Tuning a nanobody against a bacterial polymer-forming cytoskeletal protein

The starting design was a 119-residue nanobody that sat on a largely hydrophobic set of loops in a bacterial polymer-forming cytoskeletal protein, using all three CDRs and part of its framework. Every structure and outcome here was computed, and none rests on a binding measurement.

Target sequence: MPKKTVVGEFEGNKFVLENTWLSGAKLFHGGELVASNSEQFALDKNKAIMSAKVMIGEVERLVEVFAYAIFTVKLQIRIDGKKIAGDKL

Starting nanobody: QVQLVESGGGLVQAGGSLRLSCAASGSISIIIFQGWYRQAPGKQRELVATINYKGETEYADSVKGRFTISRDNAKNTVYLQMNSLKPEDTAVYYCRHLILVGSKPDVYWGQGTQVTVSS

The two are predicted to dock like this:
């Protein structure tokens, strides 16, 4: 499986989510790795596979990644519970 | 119920070869993903080689060119051919598959087989 990338922005802050078979999923905020998950599968689309608290401006926000990865890899980034980028799961 | 049974592990000298097998049995509709993982003492388990339902393969950098994953769909068996073995390949090797039983996907594990490579 090739590398899959999801790019999102929220209030001027850039998020990059990368997924590969071998390394799993990695979430970057402003180029810095803030969360990762090495699992190859995601069977529960309602459960975050990783999360991080990050400062956006002067506000701490919860960034979560959701996935549904069985035949193909579907990935979604949410901030404070709202989708900002990625697939419909 | 699906069961994965591994075989082929053992003790081998550096430079030698081993072939691991992982046979799946039970009520299987589709084998979506077949993978070999290994865990050395004191280390985290790592993915070594995979083959998906389309036959596409991936390998960890540490084993590329030395290990080959293959399968026999008639026997529901996946193999790992390990050539040019090194002491750092010493680990317990596990097969781990994502399998569809009817319409329900789930993850299945083998019990593991020890591979020991002596210098």
């Amino acid at each position: 499986m090739p590398k899959k990338t999801v790019v999102g922005e929220f209030e001027g802050n850039k998020f990059v989510l990368e997924n590969t078979w071998l390394s799993g999923a990695k979430l970057f905020h402003g180029g810095e790795l803030v969360a990762s998950n090495s699992e190859q599968f995601a069977l529960d689309k309602n459960k975050a596979i990783m999360s991080a608290k990050v400062m956006i401006g002067e506000v701490e926000r919860l960034v979560e990644v959701f996935a549904y990865a069985i035949f193909t890899v579907k990935l979604q980034i949410r901030i404070d519970g709202k989708k900002i980028a990625g697939d419909k799961l | 119920q699906v069961q994965l049974v591994e075989s082929g592990g053992g003790l081998v000298q550096a430079g030698g070869s081993l072939r691991l097998s992982c046979a799946a049995s039970g009520s299987i509709s589709i084998i979506i993903f077949q993978g070999w993982y290994r865990q050395a003492p004191g280390k985290q388990r790592e993915l070594v080689a995979t083959i998906n339902y389309k036959g596409e393969t991936e390998y960890a950098d540490s084993v590329k060119g030395r290990f080959t994953i293959s399968r026999d769909n008639a026997k529901n068996t996946v193999y790992l051919q390990m050539n040019s073995l090194k002491p750092e390949d010493t680990a317990v090797y596990y097969c781990r598959h994502l399998i569809l039983v009817g319409s329900k996907p789930d993850v299945y594990w083998g019990q593991g087989t020890q591979v020991t490579v002596s210098s």

Numbering runs sequentially along each chain, with no antibody scheme, and replacements always refer to the nanobody. In CDR1, I32 lay against target I70 and F71, and F33 against target W21 and F41. In CDR2, Y53 met target F71, while E58 hydrogen-bonded to the backbone of target M1. Framework Y37 hydrogen-bonded to target Q40, and L47 rested on target L22 and Q40. From CDR3, R96 formed a salt bridge with target E39 and joined L98 and V107 around target F41, while L98 and P105 covered target I70. This served as the working design until a mutant outranked it.

The first mutant, F33→Y in CDR1 with Y53→G in CDR2, ranked worse than the start. It could not be docked reliably, so its contacts were unknown. Glycine removed the ring that had met target F71, and tyrosine added a hydroxyl near target W21 and F41. Either could have been costly.

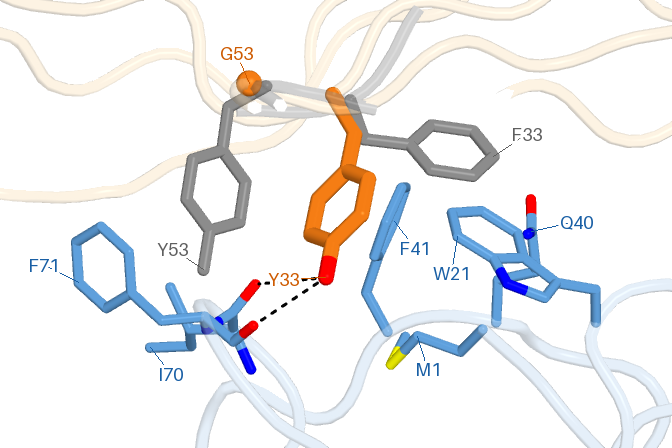
F33→Y and Y53→G near target W21, F41 and F71, with old side chains in gray, new ones in orange and target residues in blue. Each close-up shows one of several predicted models, with close polar atoms joined by dashes; the text counts only contacts that most of the models share.

Combining I30→F and F33→L, both in CDR1, gave a far poorer predicted binder with no dependable placement. I30 had only grazed target F71, and a ring may not have fitted there. Leucine may also have been too short to span target W21 and F41.

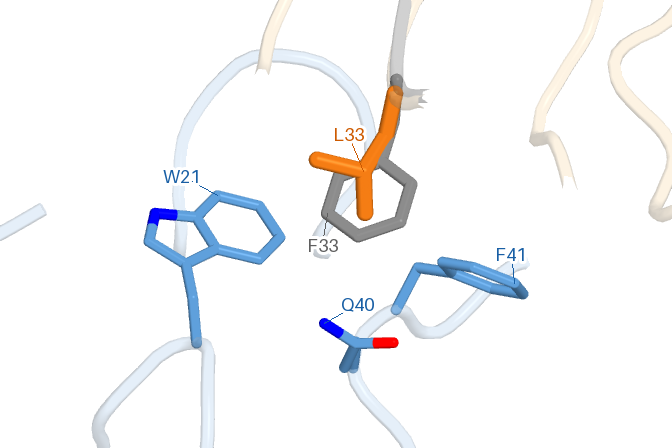
F33→L beside target W21, Q40 and F41.

I30→V, paired with L98→V in CDR3, was expected to reduce affinity. The binding orientation became uncertain. Both side chains stayed hydrophobic but lost a carbon, which plausibly mattered more at L98, given its position against target F41 and I70.

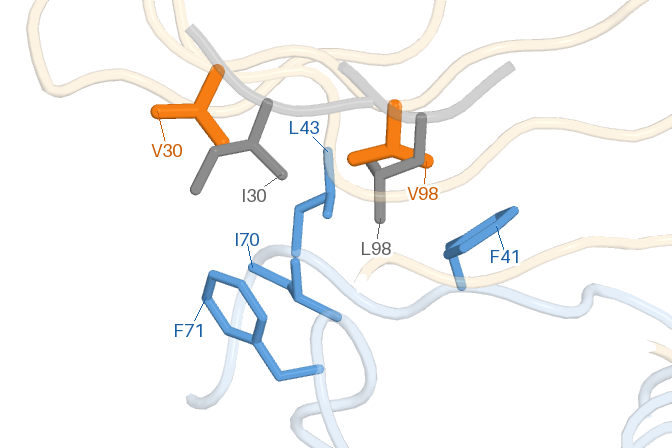
L98→V and I30→V with target F41, I70 and F71.

F33→R, together with Y59→Q in CDR2, ranked better and became the working design. Arginine kept the contacts with target W21 and F41, and glutamine brushed target L22 as tyrosine had. Arginine's long chain and flat, charged tip can lie well against aromatic rings, which may have helped, but the unchanged partners left the gain unexplained.

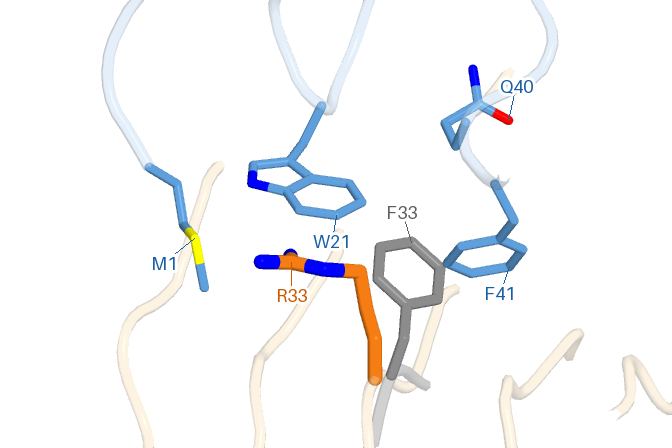
F33→R among target W21, Q40 and F41.

With Y53→L and L98→A, the design ranked far worse than this new reference and had no trustworthy pose. L98 had by then been touching target F41, L43 and I70, a spread alanine could hardly cover. Target F71 also lost its aromatic partner at position 53.

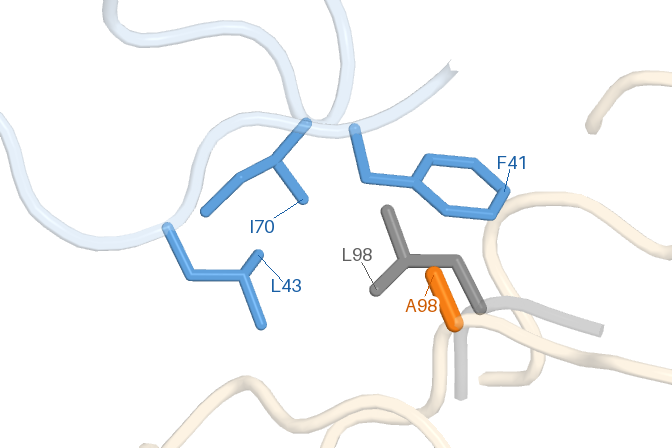
L98→A facing target F41, L43 and I70.

The reversion R33→F, made alongside P105→Y in CDR3, produced a poorer predicted binder. Phenylalanine still met target W21 and F41, while tyrosine kept proline's contact with target I70 and also reached F71. The extra reach brought no net benefit, perhaps because the arginine or proline's rigidity was worth more.

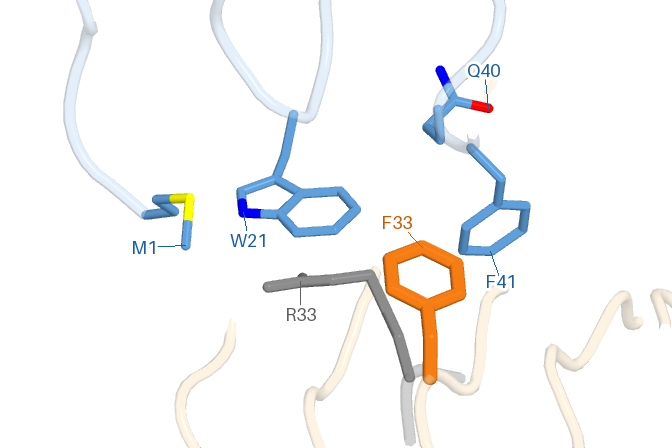
R33→F near target W21, Q40 and F41.

Two CDR3 replacements, P105→L and V107→T, were expected to reduce affinity sharply. No convincing complex emerged. Leucine freed the backbone that proline had constrained over target I70, and threonine put a hydroxyl where valine had offered a methyl group near target F41.

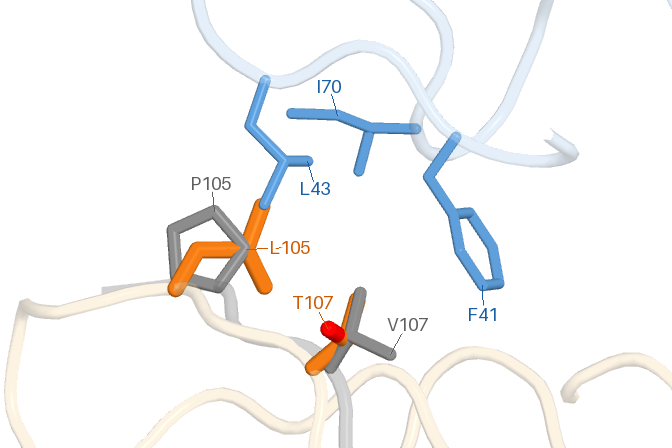
P105→L and V107→T with target F41, L43 and I70.

Pairing N52→L in CDR2 with P105→L ranked far worse, again without a reliable fit. N52 had made no consistent contact with the target, though it may have supported its own loop. The shared P105→L raised suspicion about losing the proline, but neither mutant tested it alone.

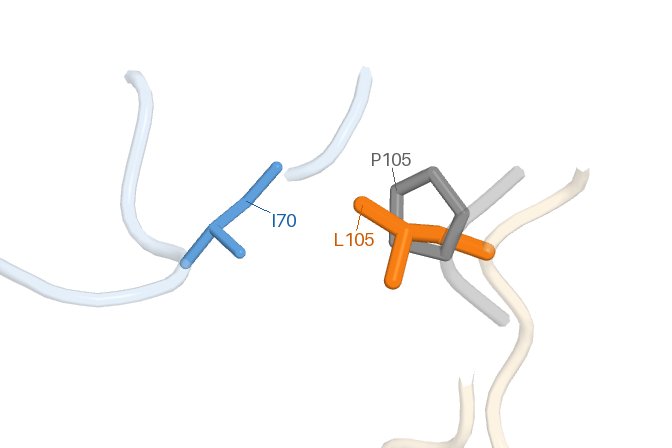
P105→L next to target I70.

The mutant carrying Q59→F and, in CDR3, R96→N was a poorer predicted binder. F59 only skimmed target M1 and L22. N96 still touched target F41, but the salt bridge to target E39 was gone. Although binder L100 picked up target F71, R33 lost target F41, and L98 lost both F41 and I70. This suggested that R96 helped seat its neighbours as well as supplying a charge.

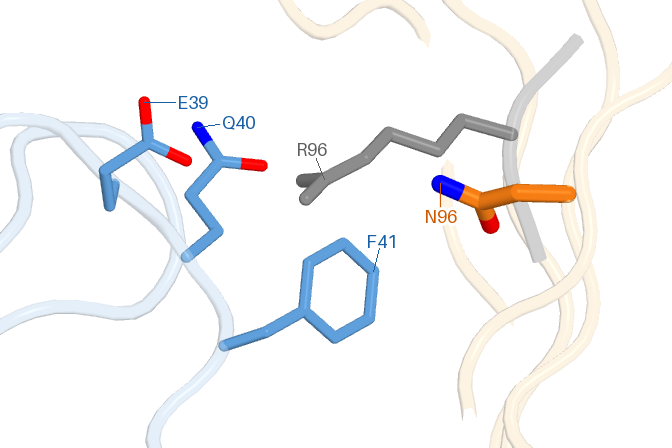
R96→N beside target E39, Q40 and F41.

Q59→Y with P105→Y ranked worse. Position 59 remained at the fringe of target L22, and Y105 again extended from target I70 to F71. The contacts showed no obvious defect, but both mutants with tyrosine at 105 had now fallen behind, consistent with a preference for proline.

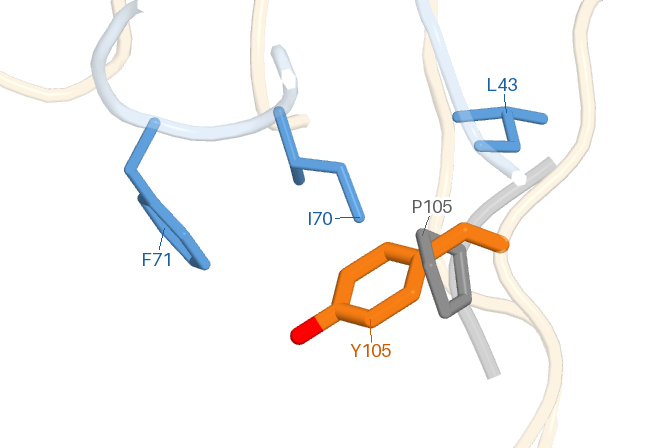
P105→Y with target L43, I70 and F71.

A large drop in affinity was predicted for Q59→R plus R96→Q, whose position on the target was unresolved. Neutral glutamine could not form the salt bridge to target E39, and a new arginine at the margin near target L22 was unlikely to substitute for it.

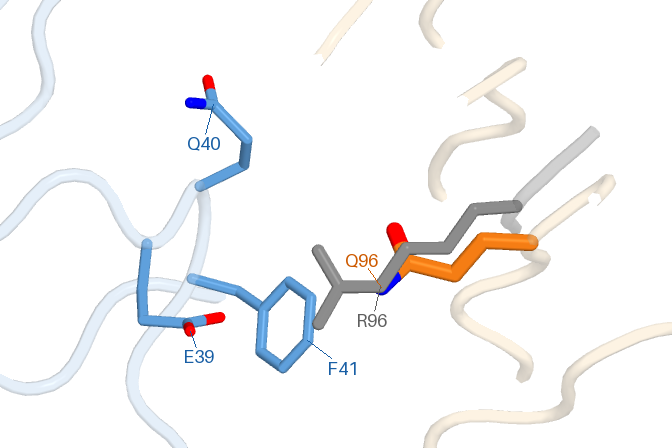
R96→Q near target E39, Q40 and F41.

R96→Y and V107→I together made a poorer predicted binder. Both still touched target F41, as binder Y37 and W109 now did, and I107 reached target L43. However, the salt bridge to target E39 disappeared, R33 left target F41, and L98 left F41 and I70. The same losses had accompanied asparagine at 96, strengthening the inference that the arginine organized this area.

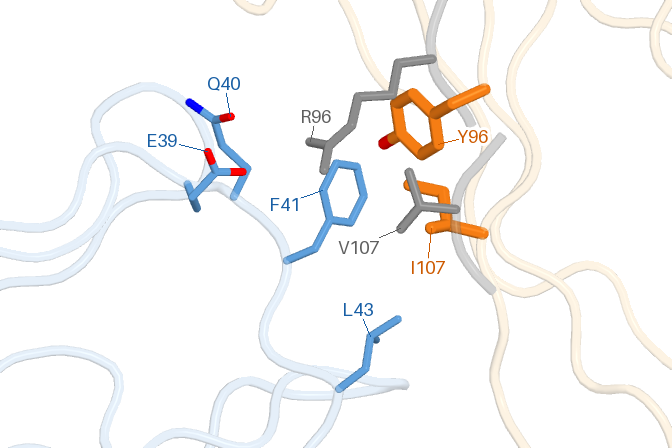
R96→Y and V107→I around target E39, F41 and L43.

The combination of R33→L and Y53→F ranked far worse and could not be placed with confidence. Leucine offered target W21 and F41 less reach and no charge. Phenylalanine kept a ring for target F71 but dropped the hydroxyl. Leucine at 33 had appeared in an earlier steep decline, making it the likelier culprit.

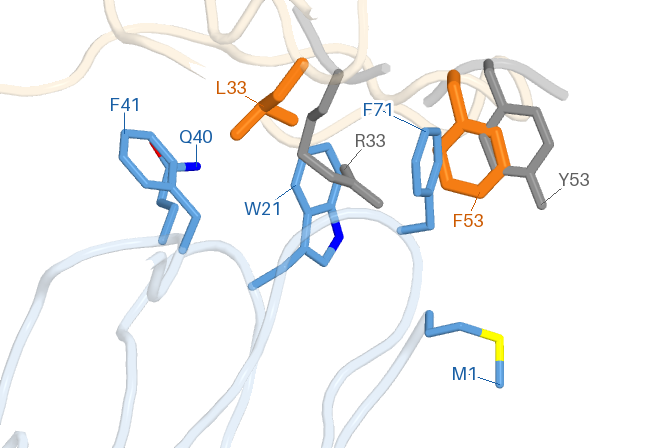
R33→L and Y53→F with target W21, F41 and F71.

E56→F and E58→V, both in CDR2, were expected to enhance affinity, and this mutant became the working design. E56 had scarcely reached target M1, whereas F56 lay against target M1, P2 and W21. Position 58 went from touching target M1 and L22 to covering P2, W21 and L22. Binder T50 and N52 also settled onto target W21. Exchanging two carboxylates for nonpolar groups probably let the loop close around that tryptophan without burying charge.

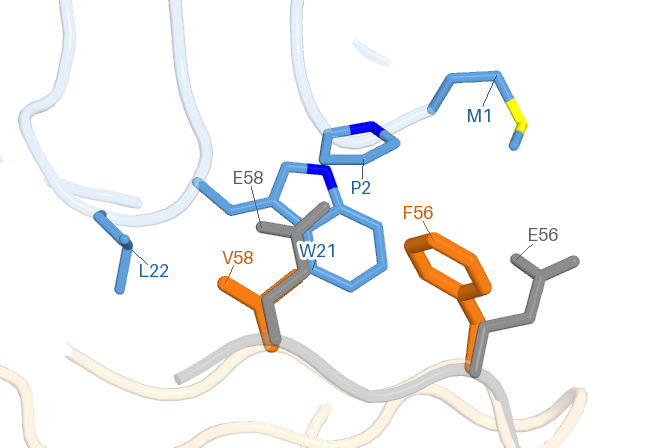
E56→F and E58→V against target M1, P2, W21 and L22.

Next came F56→I with D106→N in CDR3, a better predicted binder that was also carried forward. Isoleucine gave up target M1 but held P2 and W21, and position 106 stayed only marginally in touch with target L43. A more compact fit or the removal of another negative charge might have helped, though the contacts did not settle it.

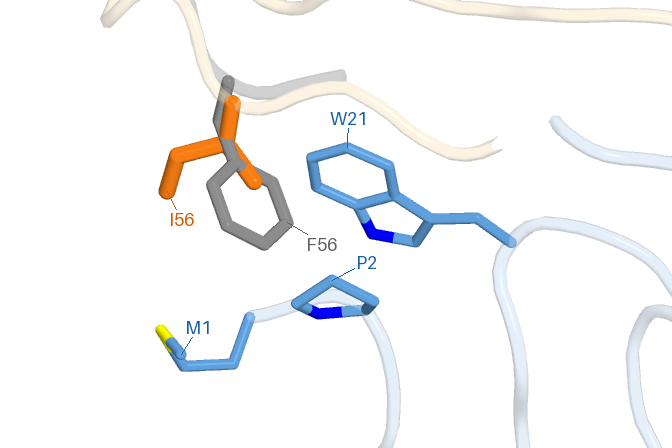
F56→I near target M1, P2 and W21.

I30→V, combined with T50→S in CDR2, ranked far worse. I30 had come to rest on target F71, which valine only grazed. Serine lost threonine's contact with target W21, N52 and I56 lost that tryptophan too, and V58 slipped off target P2. Each replacement removed just one carbon, so the wider loosening suggested a closely fitted surface.

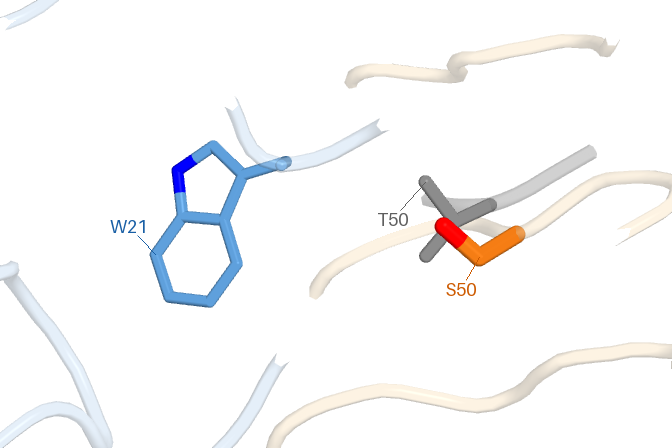
T50→S beside target W21.

The CDR1 pair I32→L and R33→W was expected to reduce affinity greatly. L32 kept target F71 but lost I70, and W33 kept target F41 but lost W21. I30 also left target F71, while T50 and N52 left target W21. The bulky indole or leucine's different branching may have shifted the binder.

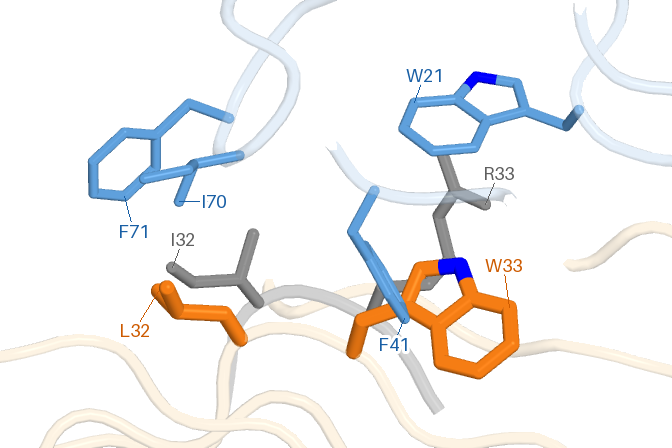
I32→L and R33→W with target W21, F41, I70 and F71.

N52→V with P105→I gave a much poorer predicted binder, lacking any credible docked arrangement. In the working design, N52 had been touching target W21, and P105 target L43 and I70. Nonpolar, beta-branched side chains may have matched those surfaces chemically while disturbing the shape of the loops.

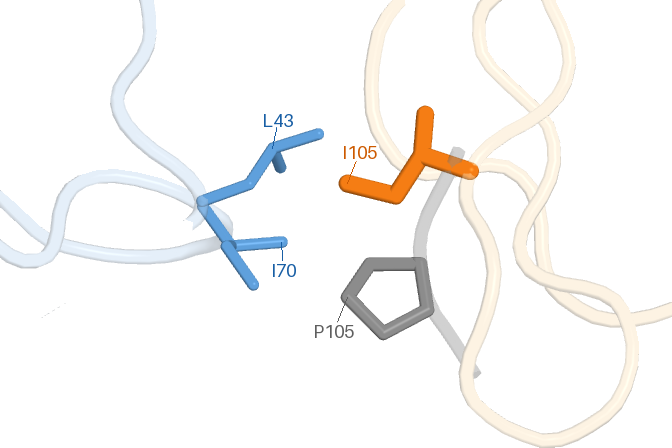
P105→I facing target L43 and I70.

R33→F together with I56→E ranked far worse. F33 preserved the contacts with target W21 and F41, but E56 traded target P2 and W21 for M1, and V58 lost target P2. Returning a carboxylate to this nonpolar patch was the more visible problem, although losing the arginine may have contributed.

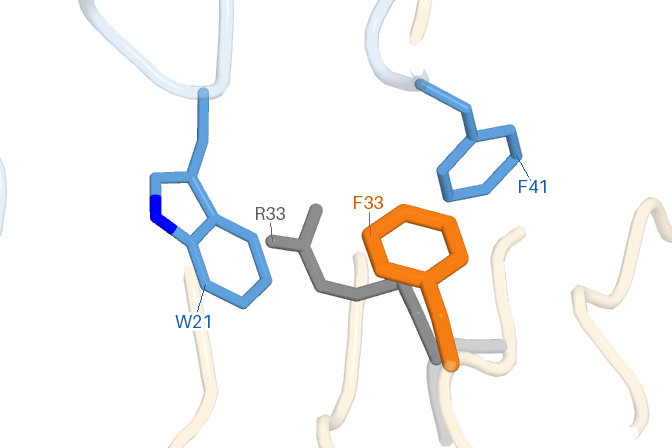
R33→F with target W21 and F41.

The best design overall was the one obtained with F56→I and D106→N. Relative to the start, it carried F33→R, E56→I, E58→V, Y59→Q and D106→N. It ranked far better than the start, though its modelled interface was only moderately certain.

Final nanobody: QVQLVESGGGLVQAGGSLRLSCAASGSISIIIRQGWYRQAPGKQRELVATINYKGITVQADSVKGRFTISRDNAKNTVYLQMNSLKPEDTAVYYCRHLILVGSKPNVYWGQGTQVTVSS

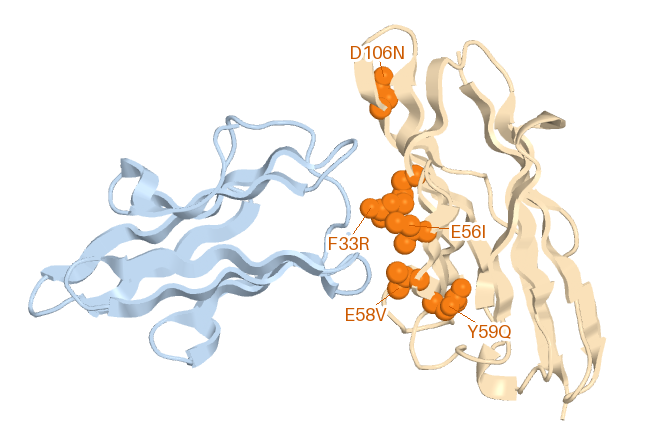
The whole final complex, with the target in pale blue, the binder in pale orange and side chains that differ from the start as orange spheres.

For this target, the predictions favored close nonpolar packing around its exposed aromatic residues, supported by a salt bridge. Target P2, W21 and L22 were best served by hydrophobic side chains at binder positions 56 and 58, with T50 and N52 completing the fit around the tryptophan. Arginine was preferred at 33, between target W21 and F41, and at 96, where it paired with target E39. L98, P105 and V107 covered the target's F41, L43 and I70 patch, while I30, I32 and Y53 surrounded target F71. Framework Y37 and L47 held target Q40 but were never varied, and positions 59 and 106 stayed peripheral.

The predictions argued against acidic side chains near target P2 and W21, neutral residues at 96, leucine or tryptophan at 33, shortening positions 30, 50 or 98, and giving up P105. Because replacements always came in pairs, these preferences remained inferences, firmest where the same pattern recurred with different partners.